The target was a bacterial BON domain-containing protein.

Target sequence: MAADVEVRRMVLREIGKRHIDTSRLDVQVFHGVVYLRGTVSGMRGHDVDLKAEMEIIRRVLRQRPGVRDVVIDLIFR

Starting nanobody, numbered sequentially along the chain: QLQLVESGGGLVQAGGSMRLSCAASRNDGIFVIGWHRQAPGKQRELVAKIAGDIIFYADSVKGRFTISRDNTKNTVYLQMNSLKVEDTAVYYCAALDLRDVRYYWGQGTQVTVSS

Folding the sequences together gives this model.
Amino acid sequence: MAADVEVRRMVLREIGKRHIDTSRLDVQVFHGVVYLRGTVSGMRGHDVDLKAEMEIIRRVLRQRPGVRDVVIDLIFR
Amino acid sequence: QLQLVESGGGLVQAGGSMRLSCAASRNDGIFVIGWHRQAPGKQRELVAKIAGDIIFYADSVKGRFTISRDNTKNTVYLQMNSLKVEDTAVYYCAALDLRDVRYYWGQGTQVTVSS
Repeated sequence: MAADVEVRRMVLREIGKRHIDTSRLDVQVFHGVVYLRGTVSGMRGHDVDLKAEMEIIRRVLRQRPGVRDVVIDLIFR
Repeated sequence: QLQLVESGGGLVQAGGSMRLSCAASRNDGIFVIGWHRQAPGKQRELVAKIAGDIIFYADSVKGRFTISRDNTKNTVYLQMNSLKVEDTAVYYCAALDLRDVRYYWGQGTQVTVSS
């Protein structure tokens, strides 16, 4: 339905505002569940900060209309 | 379909300056636009982006590179100052188009910094 498309667009907008490289991020939305797959890279270097950043993003997204859950299945580089 | 065309690359001596341009075939729907680079034998890395009204830089270029956008010309610029040999790379323009919900890439422009 169009609701999932709008959620996907919102998710990409929200994640695109972060200090990370999201050009290899794959976002899928199914019945309000957001699946974050693919690869995420830092702009400042490595590592532990990316996982913490994505957990913050997951929390933010869960508060948005149309989001029931966020599943993270990412490669961090 | 969004098309991105880079220009402005070439050969420059270390310490010099260069300005890259990225012309987009349309303006509407582009939310993230920025520059990546790939040096020989290295992974492609994001060096600068504009996301909405927010600008981000990689630490390696902060203070030396400036990204800017002219929406009347559908063009994004990367001003590169104080260039170093390690800035040698192919520079790619990339954009997240929220209409298609896809990333689009230019063909790249070579920047070579000689000592």

Every structure and outcome here reflects a computed view of the interface, and none was measured in the lab.

The first variant was p.Ala58Leu + p.Tyr103Trp. In the starting binder, Ala58 of CDR2 only grazed target Met43, while Tyr103 of CDR3 lay against target Thr22 and Ser23. The pair was flagged as a predicted affinity gain and became the baseline. Leu58 now rested on the methionine, and Trp103 kept both of the tyrosine's partners. The larger side chains may have buried more surface, though their contributions could not be separated.

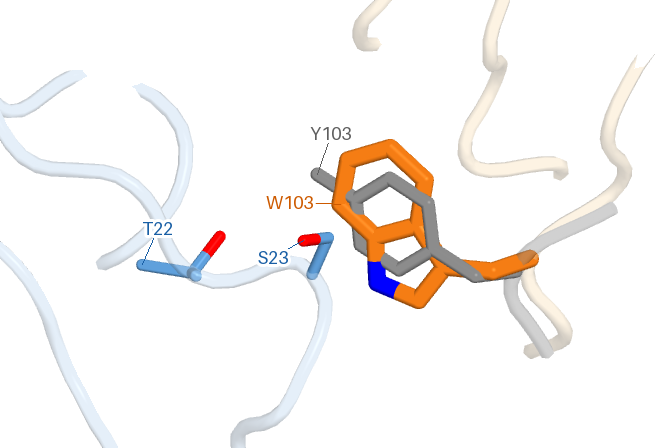
The binder's p.Tyr103Trp beside target Thr22 and Ser23, with the old side chain gray, the new one orange and target residues blue. Each close-up shows one of several predicted models, with close polar atoms joined by dashes; the text follows the consensus of the predictions, so the two can differ.

Next came p.Arg99Tyr + p.Val101Asp, both in CDR3. Binder Arg99 had brushed target Arg9, and Val101 had sat against Arg8, Arg9 and Leu12 on the target helix. In the prediction, this variant bound far less readily, and it was dropped. Asp101 formed a salt bridge with target Arg8 but lost Arg9, which Tyr99 hardly reached. Binder Ile54 gained target Lys17, while binder Val32 left target Gly16. The new charge pair may not have repaid the cost of stripping water from a carboxylate, or the tyrosine may have been responsible.

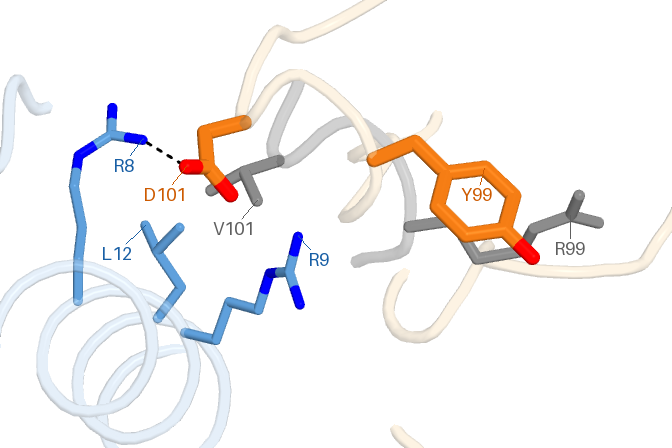
The mutations p.Arg99Tyr + p.Val101Asp with target Arg8, Arg9 and Leu12.

In p.Ile54Lys + p.Leu98Val, the CDR2 isoleucine had no lasting partner, whereas the CDR3 leucine lay across target Arg9 and Arg13 and made a backbone hydrogen bond to Arg9. With these mutations, binding was expected to improve, and both were carried forward. Val98 kept the hydrogen bond without the packing, and Lys54 just reached target Lys17. Binder Ala51 also settled against that lysine, and the backbone of binder Arg99 bonded to target Arg9. I suspected that the loops had seated better, since the new side chains touched so little themselves.

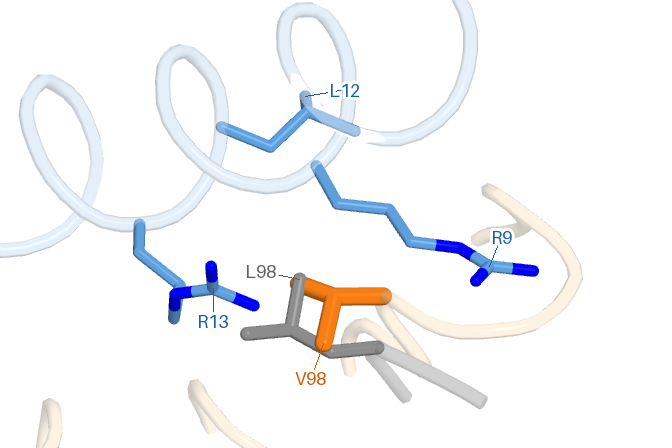
The mutation p.Leu98Val near target Arg9, Leu12 and Arg13.

The variant p.Leu58Trp + p.Val101Gln replaced the leucine on target Met43 and the valine on target Arg8 and Leu12. Compared with the baseline, it was predicted to leave affinity about the same, and it was not adopted. Gln101 hydrogen-bonded to the backbone of target Val5, bonded to target Arg8 through both side chain and backbone, and lay against target Arg8, Arg9 and Leu12. Trp58 only skimmed target Gly42 and Met43. A gain at one site may have offset a loss at the other.

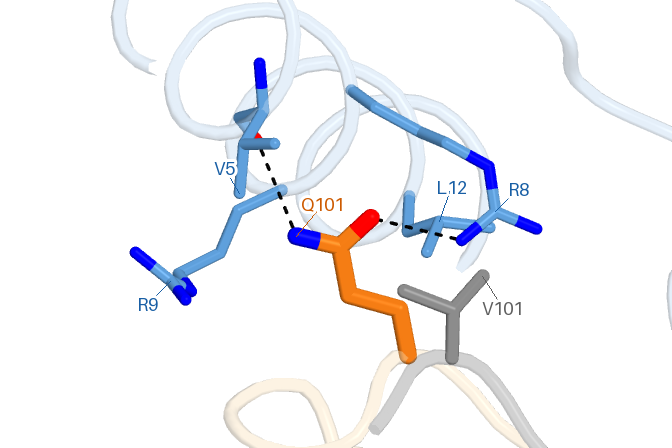
The mutation p.Val101Gln among target Val5, Arg8, Arg9 and Leu12.

The same two binder residues, with their contacts to target Met43, Arg8 and Leu12, were changed in p.Leu58Val + p.Val101Asp. I read this one as a heavy loss in predicted binding, and the baseline stood. The nanobody could not be placed reliably, so there were no new contacts to inspect. Asp101 had now appeared in two poor variants, suggesting that nearby arginines were not enough to make this a good site for an acid.

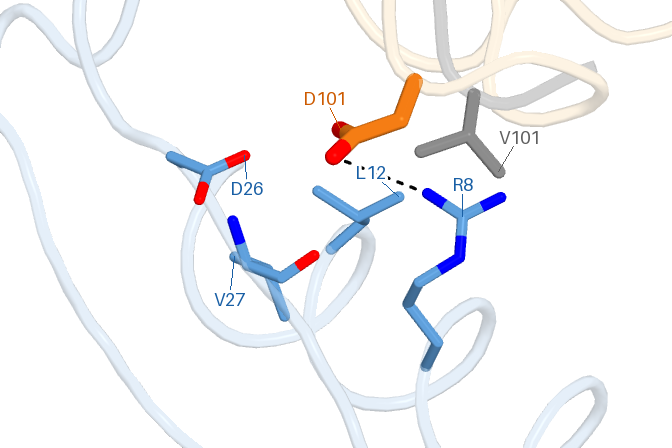
The mutation p.Val101Asp with target Arg8, Leu12, Asp26 and Val27.

With p.Leu58Val + p.Trp103Leu, the binder gave up the leucine against target Met43 and the indole over target Thr22 and Ser23. The prediction flagged a large affinity loss, and neither mutation was kept. No dependable binding geometry emerged. Shrinking both side chains might have loosened two patches at once, but I could not assign the loss to either.

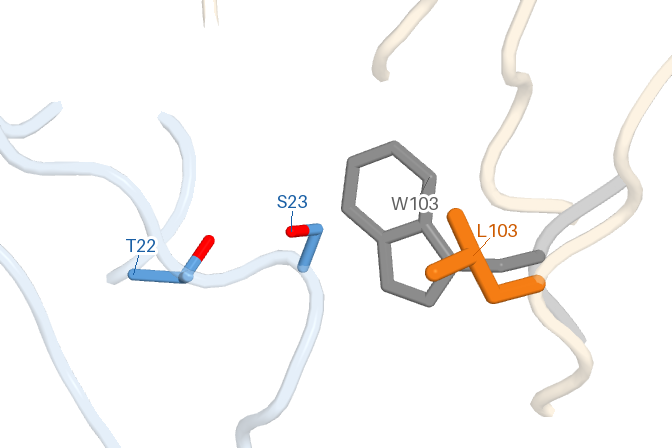
The mutation p.Trp103Leu beside target Thr22 and Ser23.

Then came p.Lys49Ile + p.Arg99Glu. Binder Lys49, in CDR2, had hydrogen-bonded to the backbones of target Gly16, Arg18 and Ile20, and binder Arg99 had used its own backbone to bond to target Arg9. The variant was modelled as binding much less readily and was set aside. Its position on the target was uncertain. A lysine amine suits the carbonyls exposed at the end of a helix, and isoleucine has no side-chain donor to offer them. That seemed the likelier cause, although the charge reversal could have contributed.

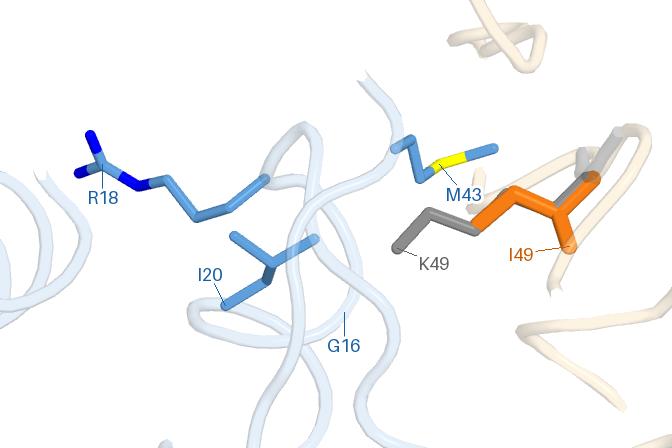
The mutation p.Lys49Ile, laid onto the baseline's pose, with target Gly16, Arg18, Ile20 and Met43.

Two aromatic rings were exchanged in p.Phe31Gln + p.Phe56Gln. Phe31 of CDR1 had leaned on target Arg13 and Lys17, and Phe56 of CDR2 had nestled among target Lys17, Arg18, His19 and Met43. Were these mutations made, binding would be expected to suffer badly, so the baseline was retained. The calculation gave no trustworthy complex. The rings probably covered the aliphatic stems of the target's basic residues, a job for which a flexible amide is less suited.

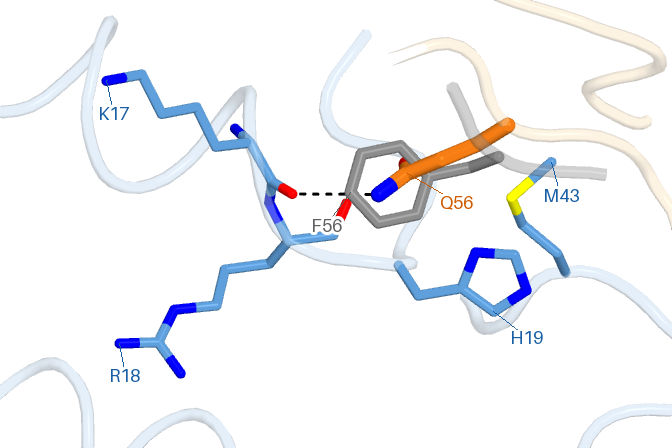
The mutation p.Phe56Gln among target Lys17, Arg18, His19 and Met43.

The variant p.Ala51Met + p.Phe56Thr stayed within CDR2, altering the alanine against target Lys17 and the ring that spanned target Lys17, Arg18, His19 and Met43. Relative to the baseline, it was predicted to reduce affinity sharply and was discarded. Again the docking was unresolved. Methionine may have crowded a close approach, threonine may have left the ring's space unfilled, or both.

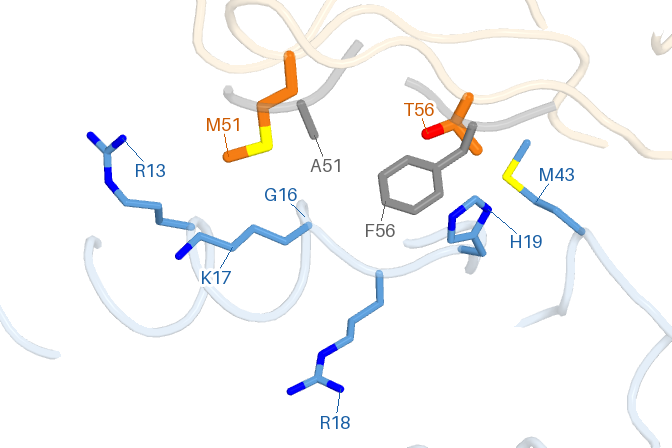
The mutations p.Ala51Met + p.Phe56Thr with target Arg13, Gly16, Lys17, Arg18, His19 and Met43.

In p.Leu58Ala + p.Arg99Tyr, the leucine on target Met43 reverted to alanine, and the arginine whose backbone bonded to target Arg9 became aromatic. I counted this a major setback for predicted binding, and it went no further. Yet both contacts survived. Binder Glu45 even gained a salt bridge to target Arg44, while binder Asp59 shifted its backbone bond from target Met43 to Arg44. The contacts did not explain so large a loss, although Tyr99 had now featured in two of them.

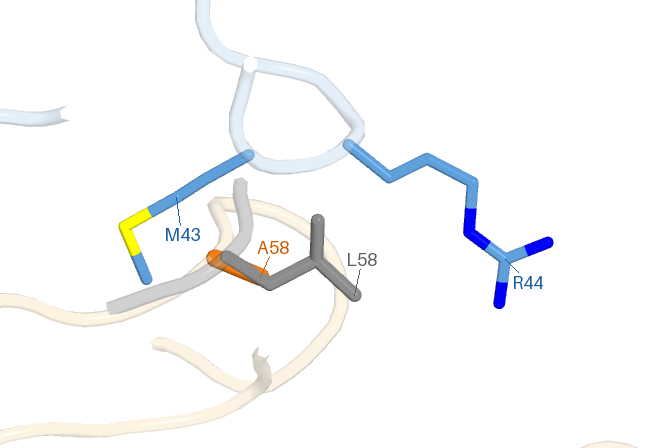
The mutation p.Leu58Ala beside target Met43 and Arg44.

The same reversion appeared in p.Leu58Ala + p.Val101Gln, replacing the side chains that lay on target Met43 and on target Arg8 and Leu12. This was flagged as a computed gain in affinity, and it became the baseline. Gln101 again hydrogen-bonded to target Val5 and Arg8 and lay along Arg8, Arg9 and Leu12. Ala58 scarcely met the methionine, but binder Asp59 gained a bond to the backbone of target Gly45, and binder Val98 reached target Arg13. The neutral amide plausibly suited the helix by combining packing with hydrogen bonds. Alongside Gln101, alanine had fared better at binder position 58 than tryptophan, so bulk there seemed unnecessary.

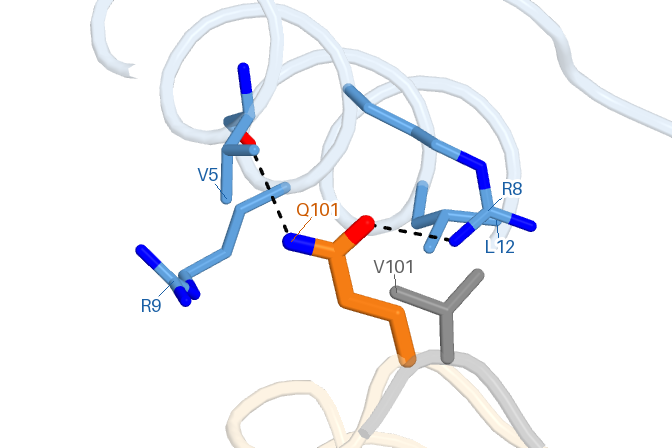
The mutation p.Val101Gln with target Val5, Arg8, Arg9 and Leu12.

Next, p.Phe56Pro + p.Trp103Phe changed the ring among target Lys17, Arg18, His19 and Met43 and the indole on target Thr22 and Ser23. The modelled binder now bound less readily, and both mutations were left behind. Pro56 held only the histidine and methionine. Phe103 kept the tryptophan's partners, but binder Leu96 came away from target Leu12, and binder Gln101 lost part of its hydrogen bonding. The smaller residues may have both covered less target and given CDR3 less support.

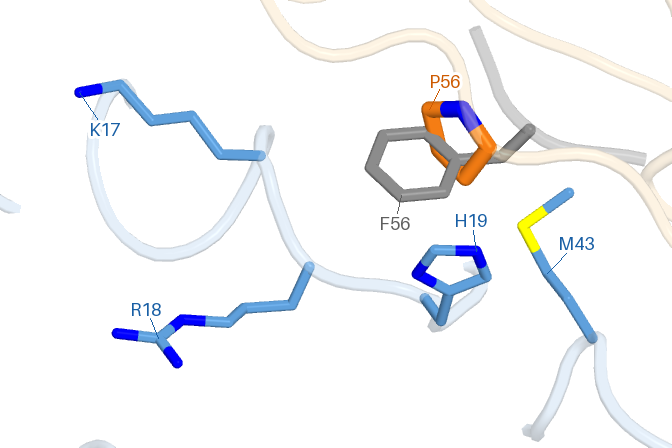
The mutation p.Phe56Pro near target Lys17, Arg18, His19 and Met43.

The variant p.Ala51Tyr + p.Trp103Asn enlarged the residue touching target Lys17 and shrank the one covering target Thr22 and Ser23. If made, it would be expected to compromise binding severely, and the baseline remained. No reliable arrangement of the two chains was found. Crowding by the tyrosine and loss of the indole's broad face were both plausible causes.

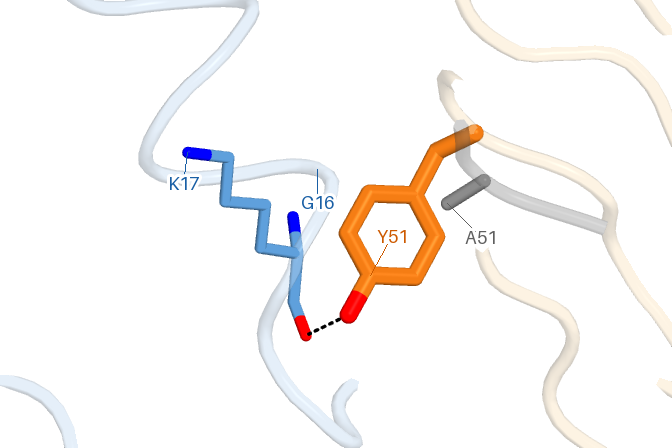
The mutation p.Ala51Tyr beside target Gly16 and Lys17.

Both residues in p.Lys49Glu + p.Tyr57Trp belonged to CDR2. The lysine had bonded to the backbones of target Gly16, Arg18 and Ile20, and the tyrosine's backbone to target His19. Against the baseline, the pair was predicted to lower affinity greatly and was rejected. The complex was too uncertain to read. A carboxylate cannot donate hydrogen bonds to carbonyls, so the result fitted a need for Lys49, without clearing the tryptophan.

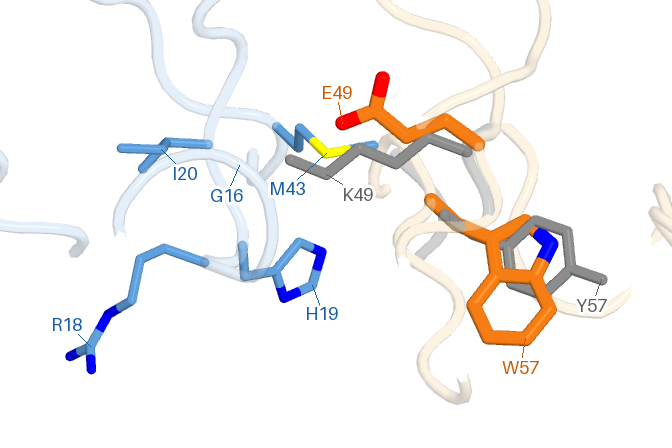
The mutations p.Lys49Glu + p.Tyr57Trp, laid onto the baseline's pose, with target Gly16, Arg18, His19, Ile20 and Met43.

With p.Phe56His + p.Trp103Asn, polar residues replaced the phenyl ring against target Lys17 to His19 and Met43, and the indole against target Thr22 and Ser23. I called this a loss for predicted binding, and it was not retained. His56 hydrogen-bonded to target His19 and the Lys17 backbone, but Asn103 made only glancing contact with target Ser23. Binder Tyr57 and Asp59 lost bonds to target His19 and Gly45, respectively, and binder Leu96 left target Leu12. The new bonds apparently did not cover those losses.

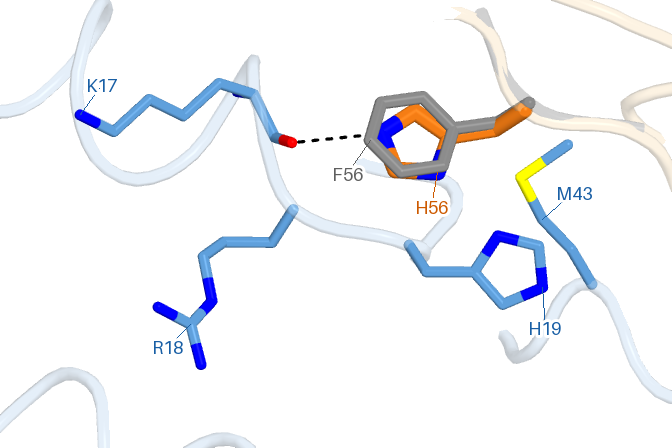
The mutation p.Phe56His among target Lys17, Arg18, His19 and Met43.

In CDR3, p.Val98Tyr + p.Trp103Thr replaced the valine that touched target Arg13 and bonded through its backbone to target Arg9, along with the tryptophan on target Thr22 and Ser23. The flag here was a steep fall in predicted affinity, leaving the baseline unchanged. Tyr98 kept the bond and lay on both arginines, but Thr103 found no stable partner, and binder Ala51 lost target Lys17. Uncovering the target loop seemed a likely cost, though the tyrosine's bulk might also have shifted the binder.

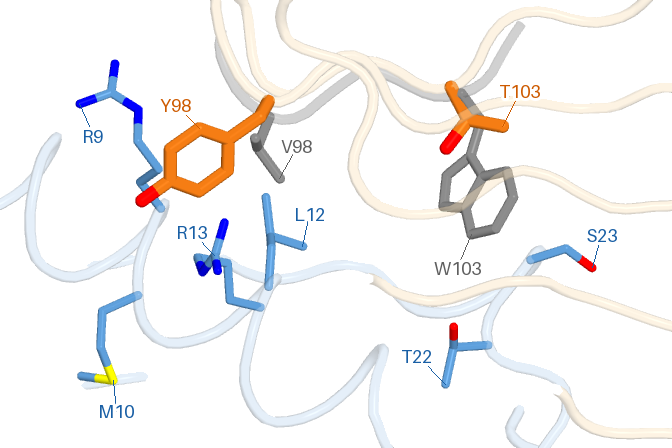
The mutations p.Val98Tyr + p.Trp103Thr with target Arg9, Met10, Leu12, Arg13, Thr22 and Ser23.

The variant p.Arg99Val + p.Trp103Asn changed an arginine that by now only brushed target Arg9, together with the indole over target Thr22 and Ser23. It was computed to bind less readily and was passed over. Val99 made a backbone hydrogen bond to target Arg9, while Asn103 hardly reached Ser23. Binder Leu96 again lost target Leu12, and binder Gln101 lost its backbone bond to target Arg8. This suggested that the tryptophan also helped to position its CDR3 neighbors.

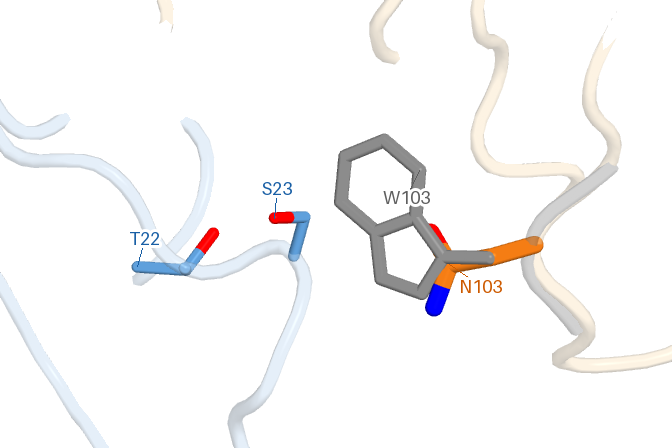
The mutation p.Trp103Asn beside target Thr22 and Ser23.

Both side chains grew in p.Ala51Thr + p.Phe56Trp, where the alanine had touched target Lys17 and the phenylalanine target Lys17, Arg18, His19 and Met43. Making these changes was expected to impair binding greatly, so neither was adopted. Thr51 met target Gly16 as well as Lys17. Trp56 traded packing on that lysine for a bond to its backbone and kept the other partners, while binder Asp59 lost its bond to target Gly45. These modest changes did not account for the size of the drop.

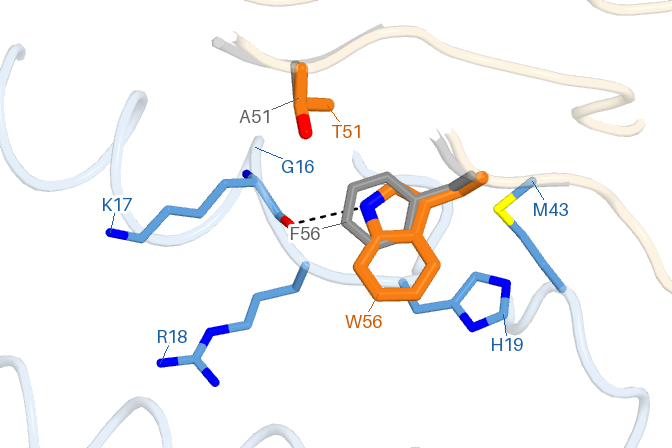
The mutations p.Ala51Thr + p.Phe56Trp with target Gly16, Lys17, Arg18, His19 and Met43.

In p.Leu96Ile + p.Trp103Phe, the CDR3 leucine had rested on target Leu12 and the tryptophan on target Thr22 and Ser23. Compared with the baseline, the variant was predicted to have far lower affinity and was dropped. Ile96 left the target leucine and merely grazed Thr22, Phe103 held only Ser23, and binder Asp59 lost its bonds to target Met43 and Gly45. Side-chain shape probably mattered here, since preserving hydrophobic character had not been enough.

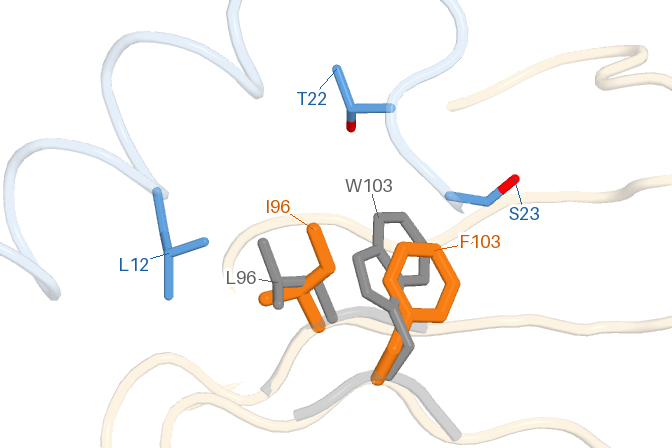
The mutations p.Leu96Ile + p.Trp103Phe near target Leu12, Thr22 and Ser23.

The best design of the series differed from the start by p.Ile54Lys + p.Leu98Val + p.Val101Gln + p.Tyr103Trp, with binder position 58 back at alanine. It ranked far above the starting nanobody in predicted binding, and its interface was modelled with confidence.

Its sequence: QLQLVESGGGLVQAGGSMRLSCAASRNDGIFVIGWHRQAPGKQRELVAKIAGDKIFYADSVKGRFTISRDNTKNTVYLQMNSLKVEDTAVYYCAALDVRDQRWYWGQGTQVTVSS

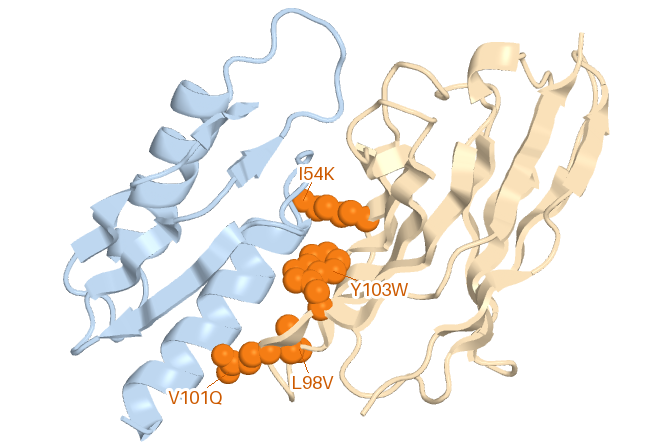
The whole final complex, with the target pale blue, the binder pale orange and the side chains that differ from the start as orange spheres.

Because the mutations came in pairs, the preferences of individual positions remained inferences. Where the target helix ran into a loop, the predictions favored a lysine at binder position 49 to bond to the backbones of target Gly16, Arg18 and Ile20. Around it they favored phenylalanine at 31 against target Arg13 and Lys17, a small alanine at 51, and phenylalanine at 56 between target Lys17 to His19 and Met43. Along the helix, they favored leucine at binder position 96 on target Leu12, a compact valine at 98 with its backbone bonded to target Arg9, and a neutral glutamine at 101 reaching target Val5 and Arg8. The target's loops were best served by tryptophan at binder position 103 over Thr22 and Ser23, while the unmutated framework Asp59 held target Met43 to His46.

The predictions went against variants that removed binder Lys49, replaced Phe56, enlarged Ala51 or shrank Trp103, and against those with aspartate at 101 or tyrosine at 99. Although this face of the target was rich in arginine, every variant that added an acid fared far worse. What the predictions favored was close packing against the stems of those basic side chains, together with well-placed hydrogen bonds to the target's backbone.